The target is bacterial 7,8-dihydroneopterin aldolase.

Target sequence: MSFDINISGIEAFGKHGIYQSEKNNEQKFLIDIFITIEKLREDNIDNTINYENLVDDSIALVQNESFDLIETLSQKIGKYIIEKYSNLEAFNLKYVKITIHKPETSLSNRTENISVTYHEQLK

Starting nanobody, numbered sequentially along its chain: EVQLQASGGGLVQPGGSLRLSCAASGIIFSKYDMSWYRQAPGKQREVVATIFVGGNTYYQDSVEGRFTISRDMAKNTVYLQMNSLKPEDTAVYFCNAKLPLGPPLNYWGQGTQVTVSS

Predicted complex (target, then binder):
């Protein structure tokens, strides 16, 4: 039995980008998390992922790290989720997709949105 | 009652090493992600390293290759081996236990000061 978990529009503030102004000043990022889990055991609410943890962990990574590329940020968030939720008896993590939106970019006058997606199929 | 007792901080010269320890009681140790956080004056508390329930680890980019998190399940203790210490590592270090599944239980220990100064 498989479940898709989708959390969209997580708002976080961080210092990511190649320009010095981006390294010194926070800007807004939006994070979308999509994961697929396959249950190995009967349903038990104490063995499910808490969506608040997914939100809080992704915000913490945006706030606590500083990368030149949002590709790196998206990969870091995705790999964190994989490392945290792999090797648990309750379920198998099957798929992770992390999208980072950069709504305050200098290109915002010429684009509706700029985003990058990291994704990984597991096993 | 849950207690996380952190120790091992101190004053060290740049390039030196310290080992932090955090003994946990009042939890089923094997069910919690164990983390070290740090907080420098005037800054927000930030995660430094985590050892997850499943045994995988996470390191903040600035400490990877220098710090090693580990745990001893028989002693209910998590460790942070800190090598090649830099002045930027100066902070109060906190032990944290967080339940990754089910209710969002989250426990903090008292901090231990690490100071890296010539």

Every structure and binding effect here, however believable, is computed rather than measured.

## Mutant 1

Problem: What are the nanobody replacements F to L at position 52, L to V at 101 and P to I at 103 likely to do to binding?

Solution: They are predicted to diminish it greatly, so the start remains the running best. Originally, F52 in CDR2 rests against target Y80, E83 and K84, while L101 in CDR3 nestles among target N47, T48, I49, Y85, L88 and F91. P103 is peripheral. The mutant cannot be placed reliably, perhaps because both hydrophobic anchors shrink together.

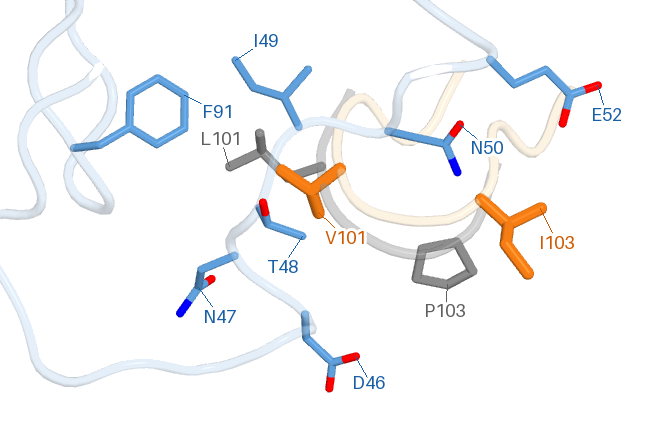
Replacements at 101 and 103, overlaid on the earlier pose near target T48 and F91, with old side chains gray, new ones orange and target residues blue. Only one of the repeated predictions is pictured each time, with dashes for its possible hydrogen bonds; only those that persist from model to model count as bonds in the text.

## Mutant 2

Problem: Would Y to F at position 58 and L to H at 101 give a better predicted binder?

Solution: No, a worse one. In CDR2, F58 keeps the ring contacts with target L61, K76 and Y80 but cannot hydrogen-bond to target E65. H101 trades leucine's packing for a hydrogen bond to the target's D46 backbone. A polar ring probably suits that greasy patch poorly.

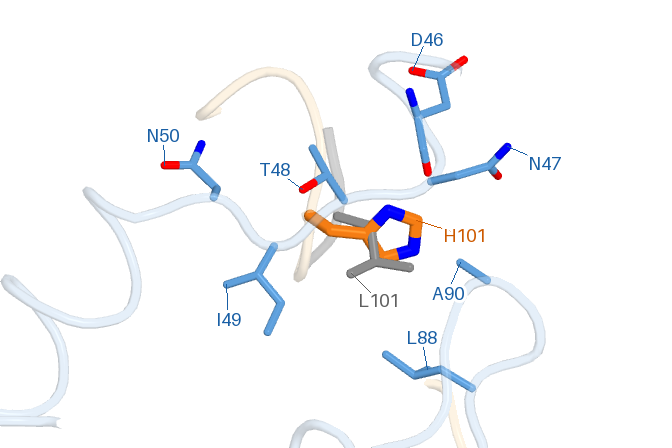
L to H at position 101, near target D46 and L88.

## Mutant 3

Problem: After Y to L at position 59 and P to G at 104, does predicted binding go down?

Solution: No, it goes up, and this becomes the running best. Position 59 in CDR2 loses its backbone hydrogen bond to target K76, and position 104 in CDR3 eases off target N50. However, binder K98 and the P103 backbone gain hydrogen bonds to target N53 and N50, respectively. Glycine's flexibility may let CDR3 settle, though neither replacement is tested alone.

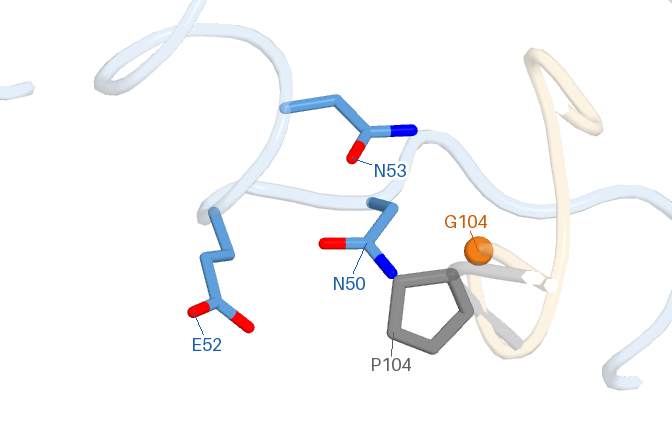
P to G at position 104, near target N50 and N53.

## Mutant 4

Problem: True or false: L to R at both positions 99 and 101 is expected to cost binding.

Solution: True, and the predicted loss is large. R99 in CDR3 gains a salt bridge with target D46. R101 reaches target L88, A90 and F91 but leaves N47, T48, I49 and Y85. The new bridge apparently cannot pay for putting a charge in leucine's hydrophobic seat.

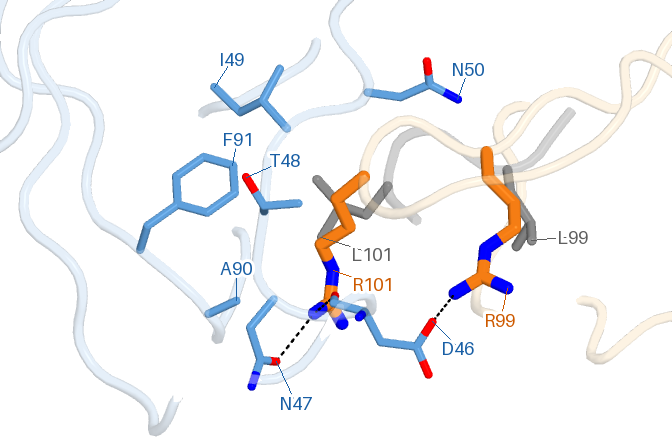
L to R at positions 99 and 101, near target D46 and F91.

## Mutant 5

Problem: With Y to F at position 58, K to R at 98 and P to S at 100, is predicted affinity gained or lost?

Solution: It is gained, and all three carry forward. R98 in CDR3 lies against target N53 and forms a salt bridge with target D57, which lysine was no longer making in the running best. Arginine's reach may help. F58 still meets target L61 and Y80, so its hydroxyl seems dispensable, while S100 only grazes the target.

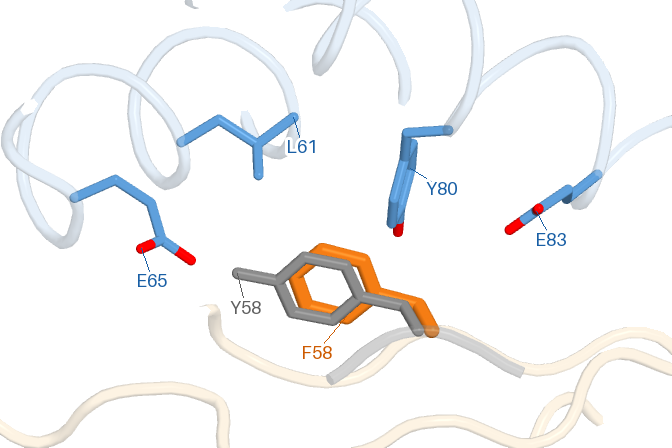
Y to F at position 58, near target L61, E65 and Y80.

## Mutant 6

Problem: How does predicted affinity change with V to A at position 53, S to P at 100 and L to I at 101?

Solution: It falls. Position 53 in CDR2 only brushes target L88 either way. P100 gains a backbone hydrogen bond with target N50, but I101 keeps just T48 and F91 of leucine's target partners, and binder R98 switches from target D57 to D56. Isoleucine branches nearer the backbone and may fit less well.

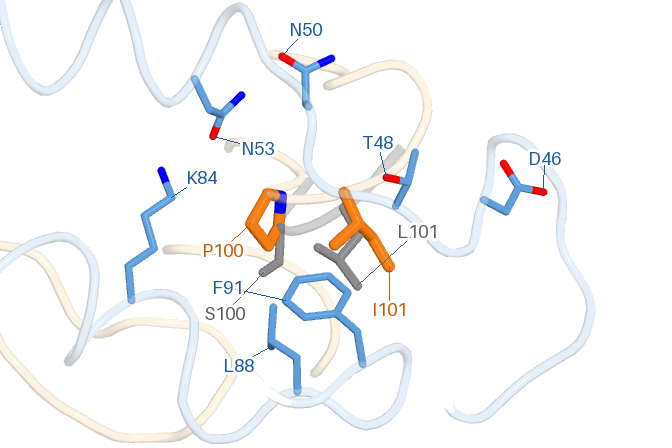
Replacements at 100 and 101, near target T48, N50 and F91.

## Mutant 7

Problem: What is the likely effect of D to N at position 33, F to E at 52 and G to V at 54?

Solution: Predicted binding is much weaker, and no dependable pose emerges. In the running best, D33 in CDR1 forms a salt bridge with target K84, and the G54 backbone in CDR2 bonds to target N87. Neutralizing D33 while swapping the F52 ring for an acid near target E83 plausibly undermines the grip on that helix.

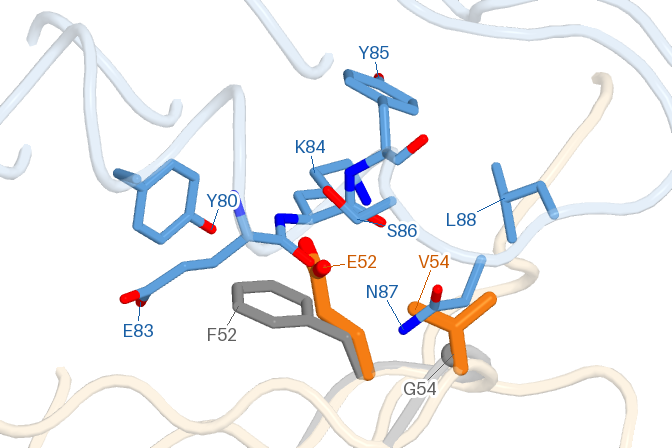
Replacements at 52 and 54, overlaid on the earlier pose near target Y80, E83 and N87.

## Mutant 8

Problem: Would ordering G to N at position 54 with L to Y at 59 be expected to give a better binder?

Solution: Yes, a better one, and it becomes the running best. N54 hydrogen-bonds to the backbone of target E83, K84 and S86, where a helix ends. An amide is well suited to the backbone groups exposed at such an end. The restored Y59 regains its backbone bond to target K76, and binder F58 adds contacts with target K76 and K79.

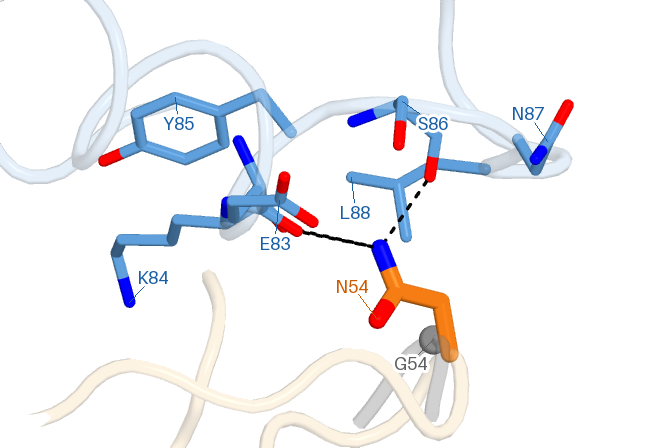
G to N at position 54, near target E83, K84 and S86.

## Mutant 9

Problem: Does modelled binding go down after N to G at position 54 and S to P at 100?

Solution: Yes, it goes down, and the running best stands. Glycine cannot make asparagine's bonds to the helix end, while position 100 merely skims target K84 and Y85 in either form. The missing amide is the likelier cause.

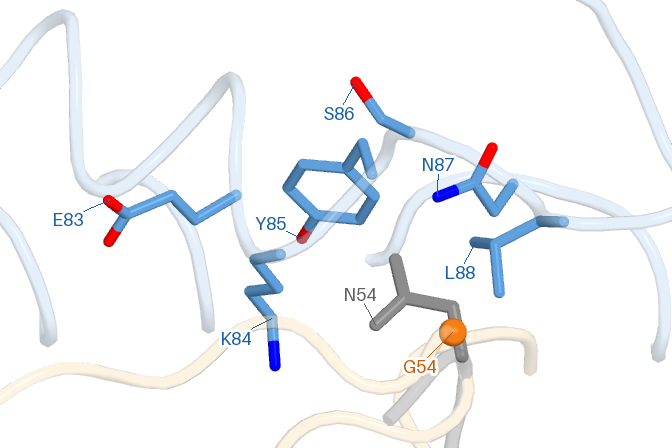
N to G at position 54, near target E83 and N87.

## Mutant 10

Problem: True or false: F to Y at position 58 with R to E at 98 would lower predicted binding.

Solution: True, binding is predicted to drop. Y58 recovers its hydrogen bond to target E65 but leaves target K79. Position 98 sits between opposite target charges: arginine pairs with D57 despite nearby K84, whereas glutamate pairs with K84 but faces D57. The positive option seems preferable, although position 58 may contribute.

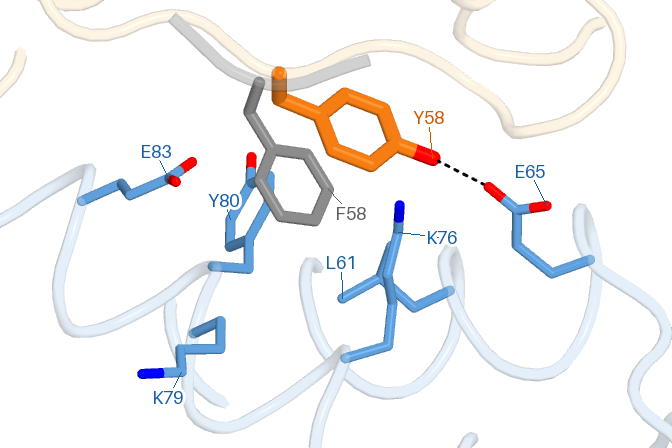
F to Y at position 58, near target E65 and K79.

## Mutant 11

Problem: Does D to Q at position 33 with T to M at 57 gain or lose predicted affinity?

Solution: It loses a great deal. Q33 still hydrogen-bonds to target K84, but the charge pairing is gone. Position 57 in CDR2 has little contact before or after, so the salt bridge is the stronger suspect. Binder F58 and L101 also slip from target K79 and T48, respectively.

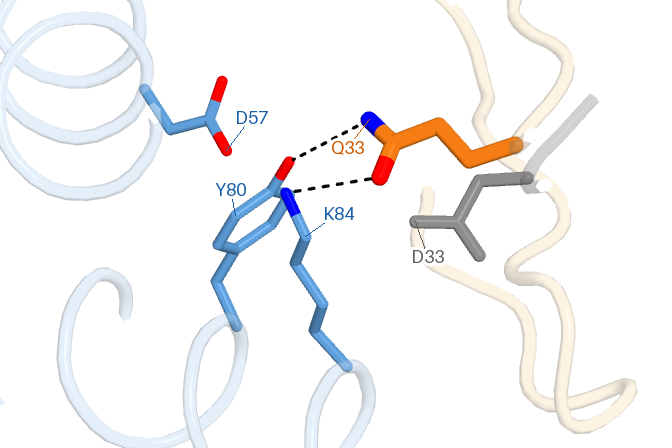
D to Q at position 33, near target K84.

## Mutant 12

Problem: Describe the change in predicted affinity from N to G at position 54 and L to V at 101.

Solution: It falls steeply. The bonds to the helix end vanish again, and V101 holds only target F91. Mutant 9 also has G54 and suffers less, which suggests that valine is too short to fill leucine's place.

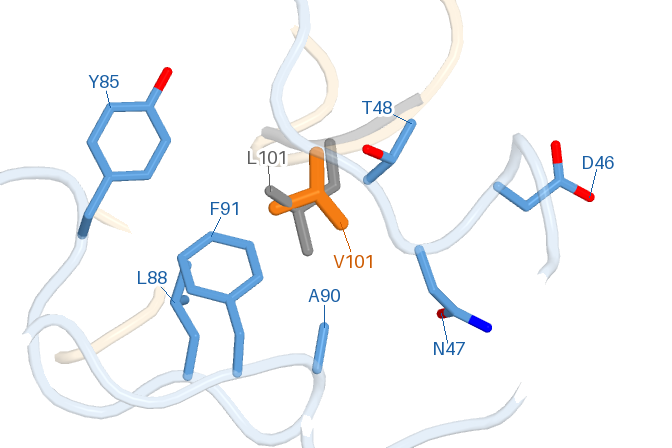
L to V at position 101, near target Y85, L88 and F91.

## Mutant 13

Problem: What are F to E at position 52 and N to P at 54 likely to do to binding?

Solution: They are expected to reduce it sharply, with no trustworthy pose to inspect. Glutamate offers no ring to lay against target Y80, and proline has no hydrogen to donate to the target's backbone around K84. Either could be responsible.

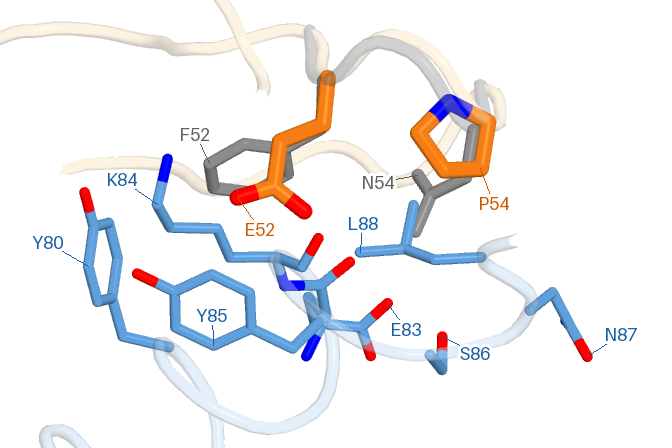
Replacements at 52 and 54, overlaid on the earlier pose near target Y80 and K84.

## Mutant 14

Problem: Would N to F at position 54 and L to V at 99 make a better predicted binder?

Solution: No, a worse one. F54 leans on target N87 and L88 instead of bonding to the helix end, and binder N56 loses a hydrogen bond to target E83. Position 99 stays marginal. Added packing seems a poor substitute for well-aimed polar contacts here.

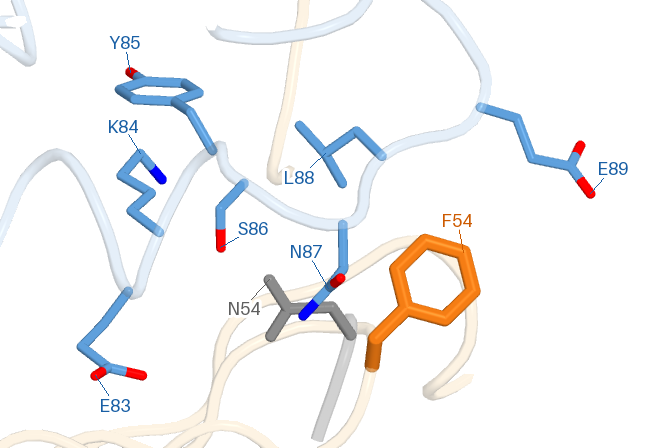
N to F at position 54, near target N87 and L88.

## Mutant 15

Problem: After D to P at position 33 and F to N at 58, is predicted binding going down?

Solution: Yes, a long way, and the nanobody adopts a different pose. P33 now meets target N64 instead of K84. N58 abandons the helical surface around target Y80 and hydrogen-bonds to target S66 and the K23 backbone. Losing both a salt bridge and a ring probably unmoors the original arrangement.

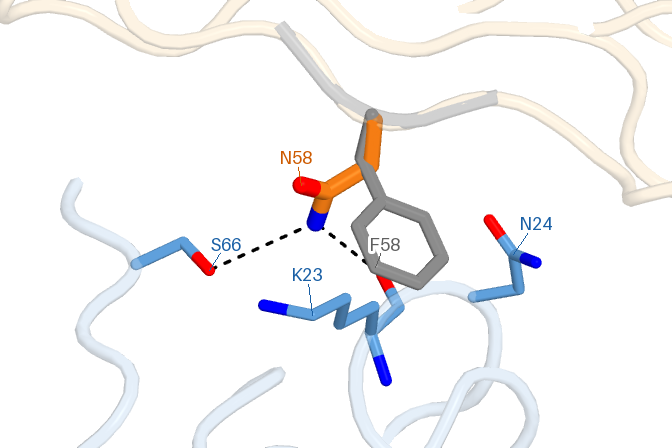
F to N at position 58, with the old binder overlaid on the new pose near target K23 and S66.

## Mutant 16

Problem: True or false: F to L at position 58 and L to I at 101 would cost predicted binding.

Solution: True, and heavily. L58 touches target Y80 and E83 but lets go of L61, K76 and K79, while I101 finds no lasting partner. Binder Y59 and E64 also lose their links to target K76. Both replacements remain hydrophobic, so shape appears to matter too.

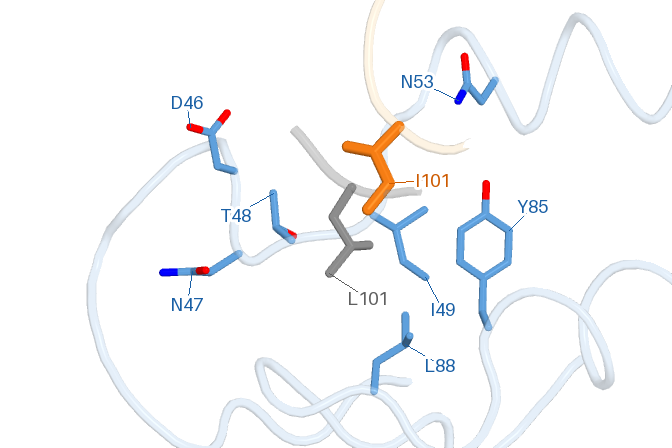
L to I at position 101, near target T48, Y85 and L88.

## Mutant 17

Problem: Is predicted affinity gained or lost with N to H at position 56, T to F at 57 and G to N at 102?

Solution: Much is lost. H56 in CDR2 keeps asparagine's hydrogen bonds to target E83 and S86 and adds N87, while F57 hardly engages. N102 in CDR3 forfeits glycine's backbone bonds to target T48 and N50. A side chain there may prevent the loop's close approach.

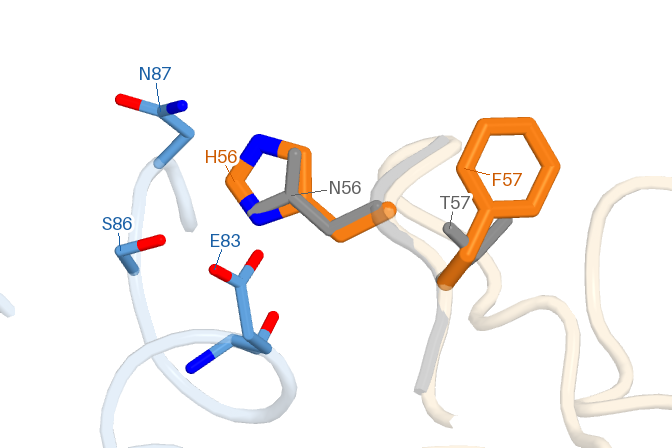
Replacements at 56 and 57, near target E83, S86 and N87.

## Mutant 18

Problem: What happens to predicted affinity with R to P at position 98 and L to F at 101?

Solution: It falls, and the pose shifts. P98 cannot bridge to target D57. F101 leaves leucine's site for target D57, A60, L61, N64 and Y80, and binder G102 loses its backbone bonds. The ring may be too bulky for the original site.

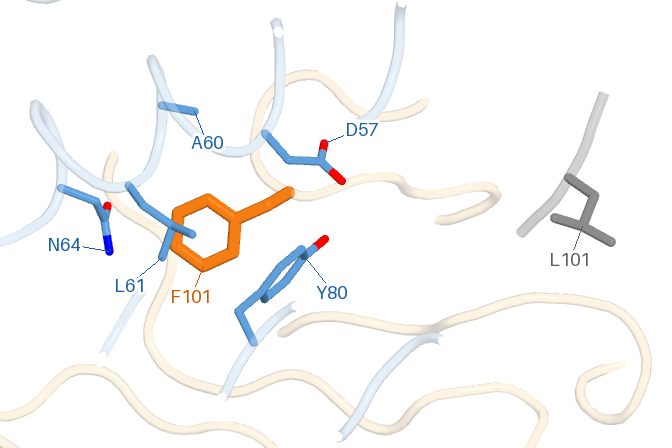
L to F at position 101, with the old binder overlaid on the new pose near target L61 and Y80.

## What the predictions favor

The overall best is mutant 8, predicted to bind far better than the start through a confidently modelled interface. It carries N54, F58, R98, S100 and G104, with position 59 back to Y.

Final sequence: EVQLQASGGGLVQPGGSLRLSCAASGIIFSKYDMSWYRQAPGKQREVVATIFVNGNTFYQDSVEGRFTISRDMAKNTVYLQMNSLKPEDTAVYFCNARLSLGPGLNYWGQGTQVTVSS

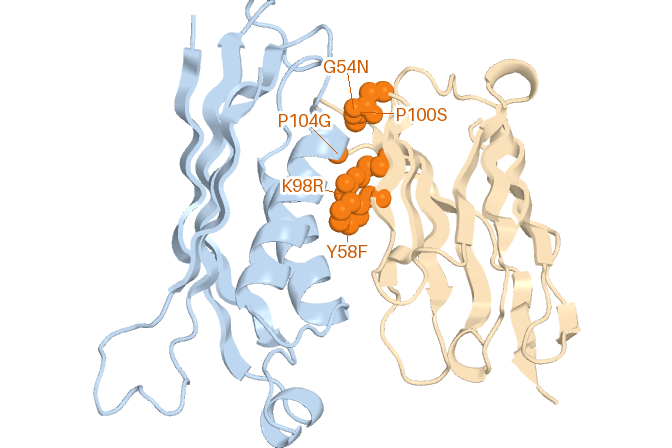
The final complex, with the target pale blue, the binder pale orange and side chains that differ from the start as orange spheres.

Because the replacements come in groups, each preference is an inference. On the target's helical face, the predictions favor aromatic rings at binder positions 52 and 58 against target Y80, aspartate at 33 for target K84, and amides at 54 and 56 around target E83 and S86. In CDR3, they favor arginine at 98 for target D57, leucine at 101 against target Y85, L88 and F91, and glycine at 102 for backbone bonds to target T48 and N50. Flexibility at 104 may help.

They disfavor neutralizing position 33, removing either ring, dropping the positive charge at 98 or adding a side chain at 102. Above all, they favor leaving L101 alone: every mutant that makes it shorter, differently branched, aromatic or charged fares worse.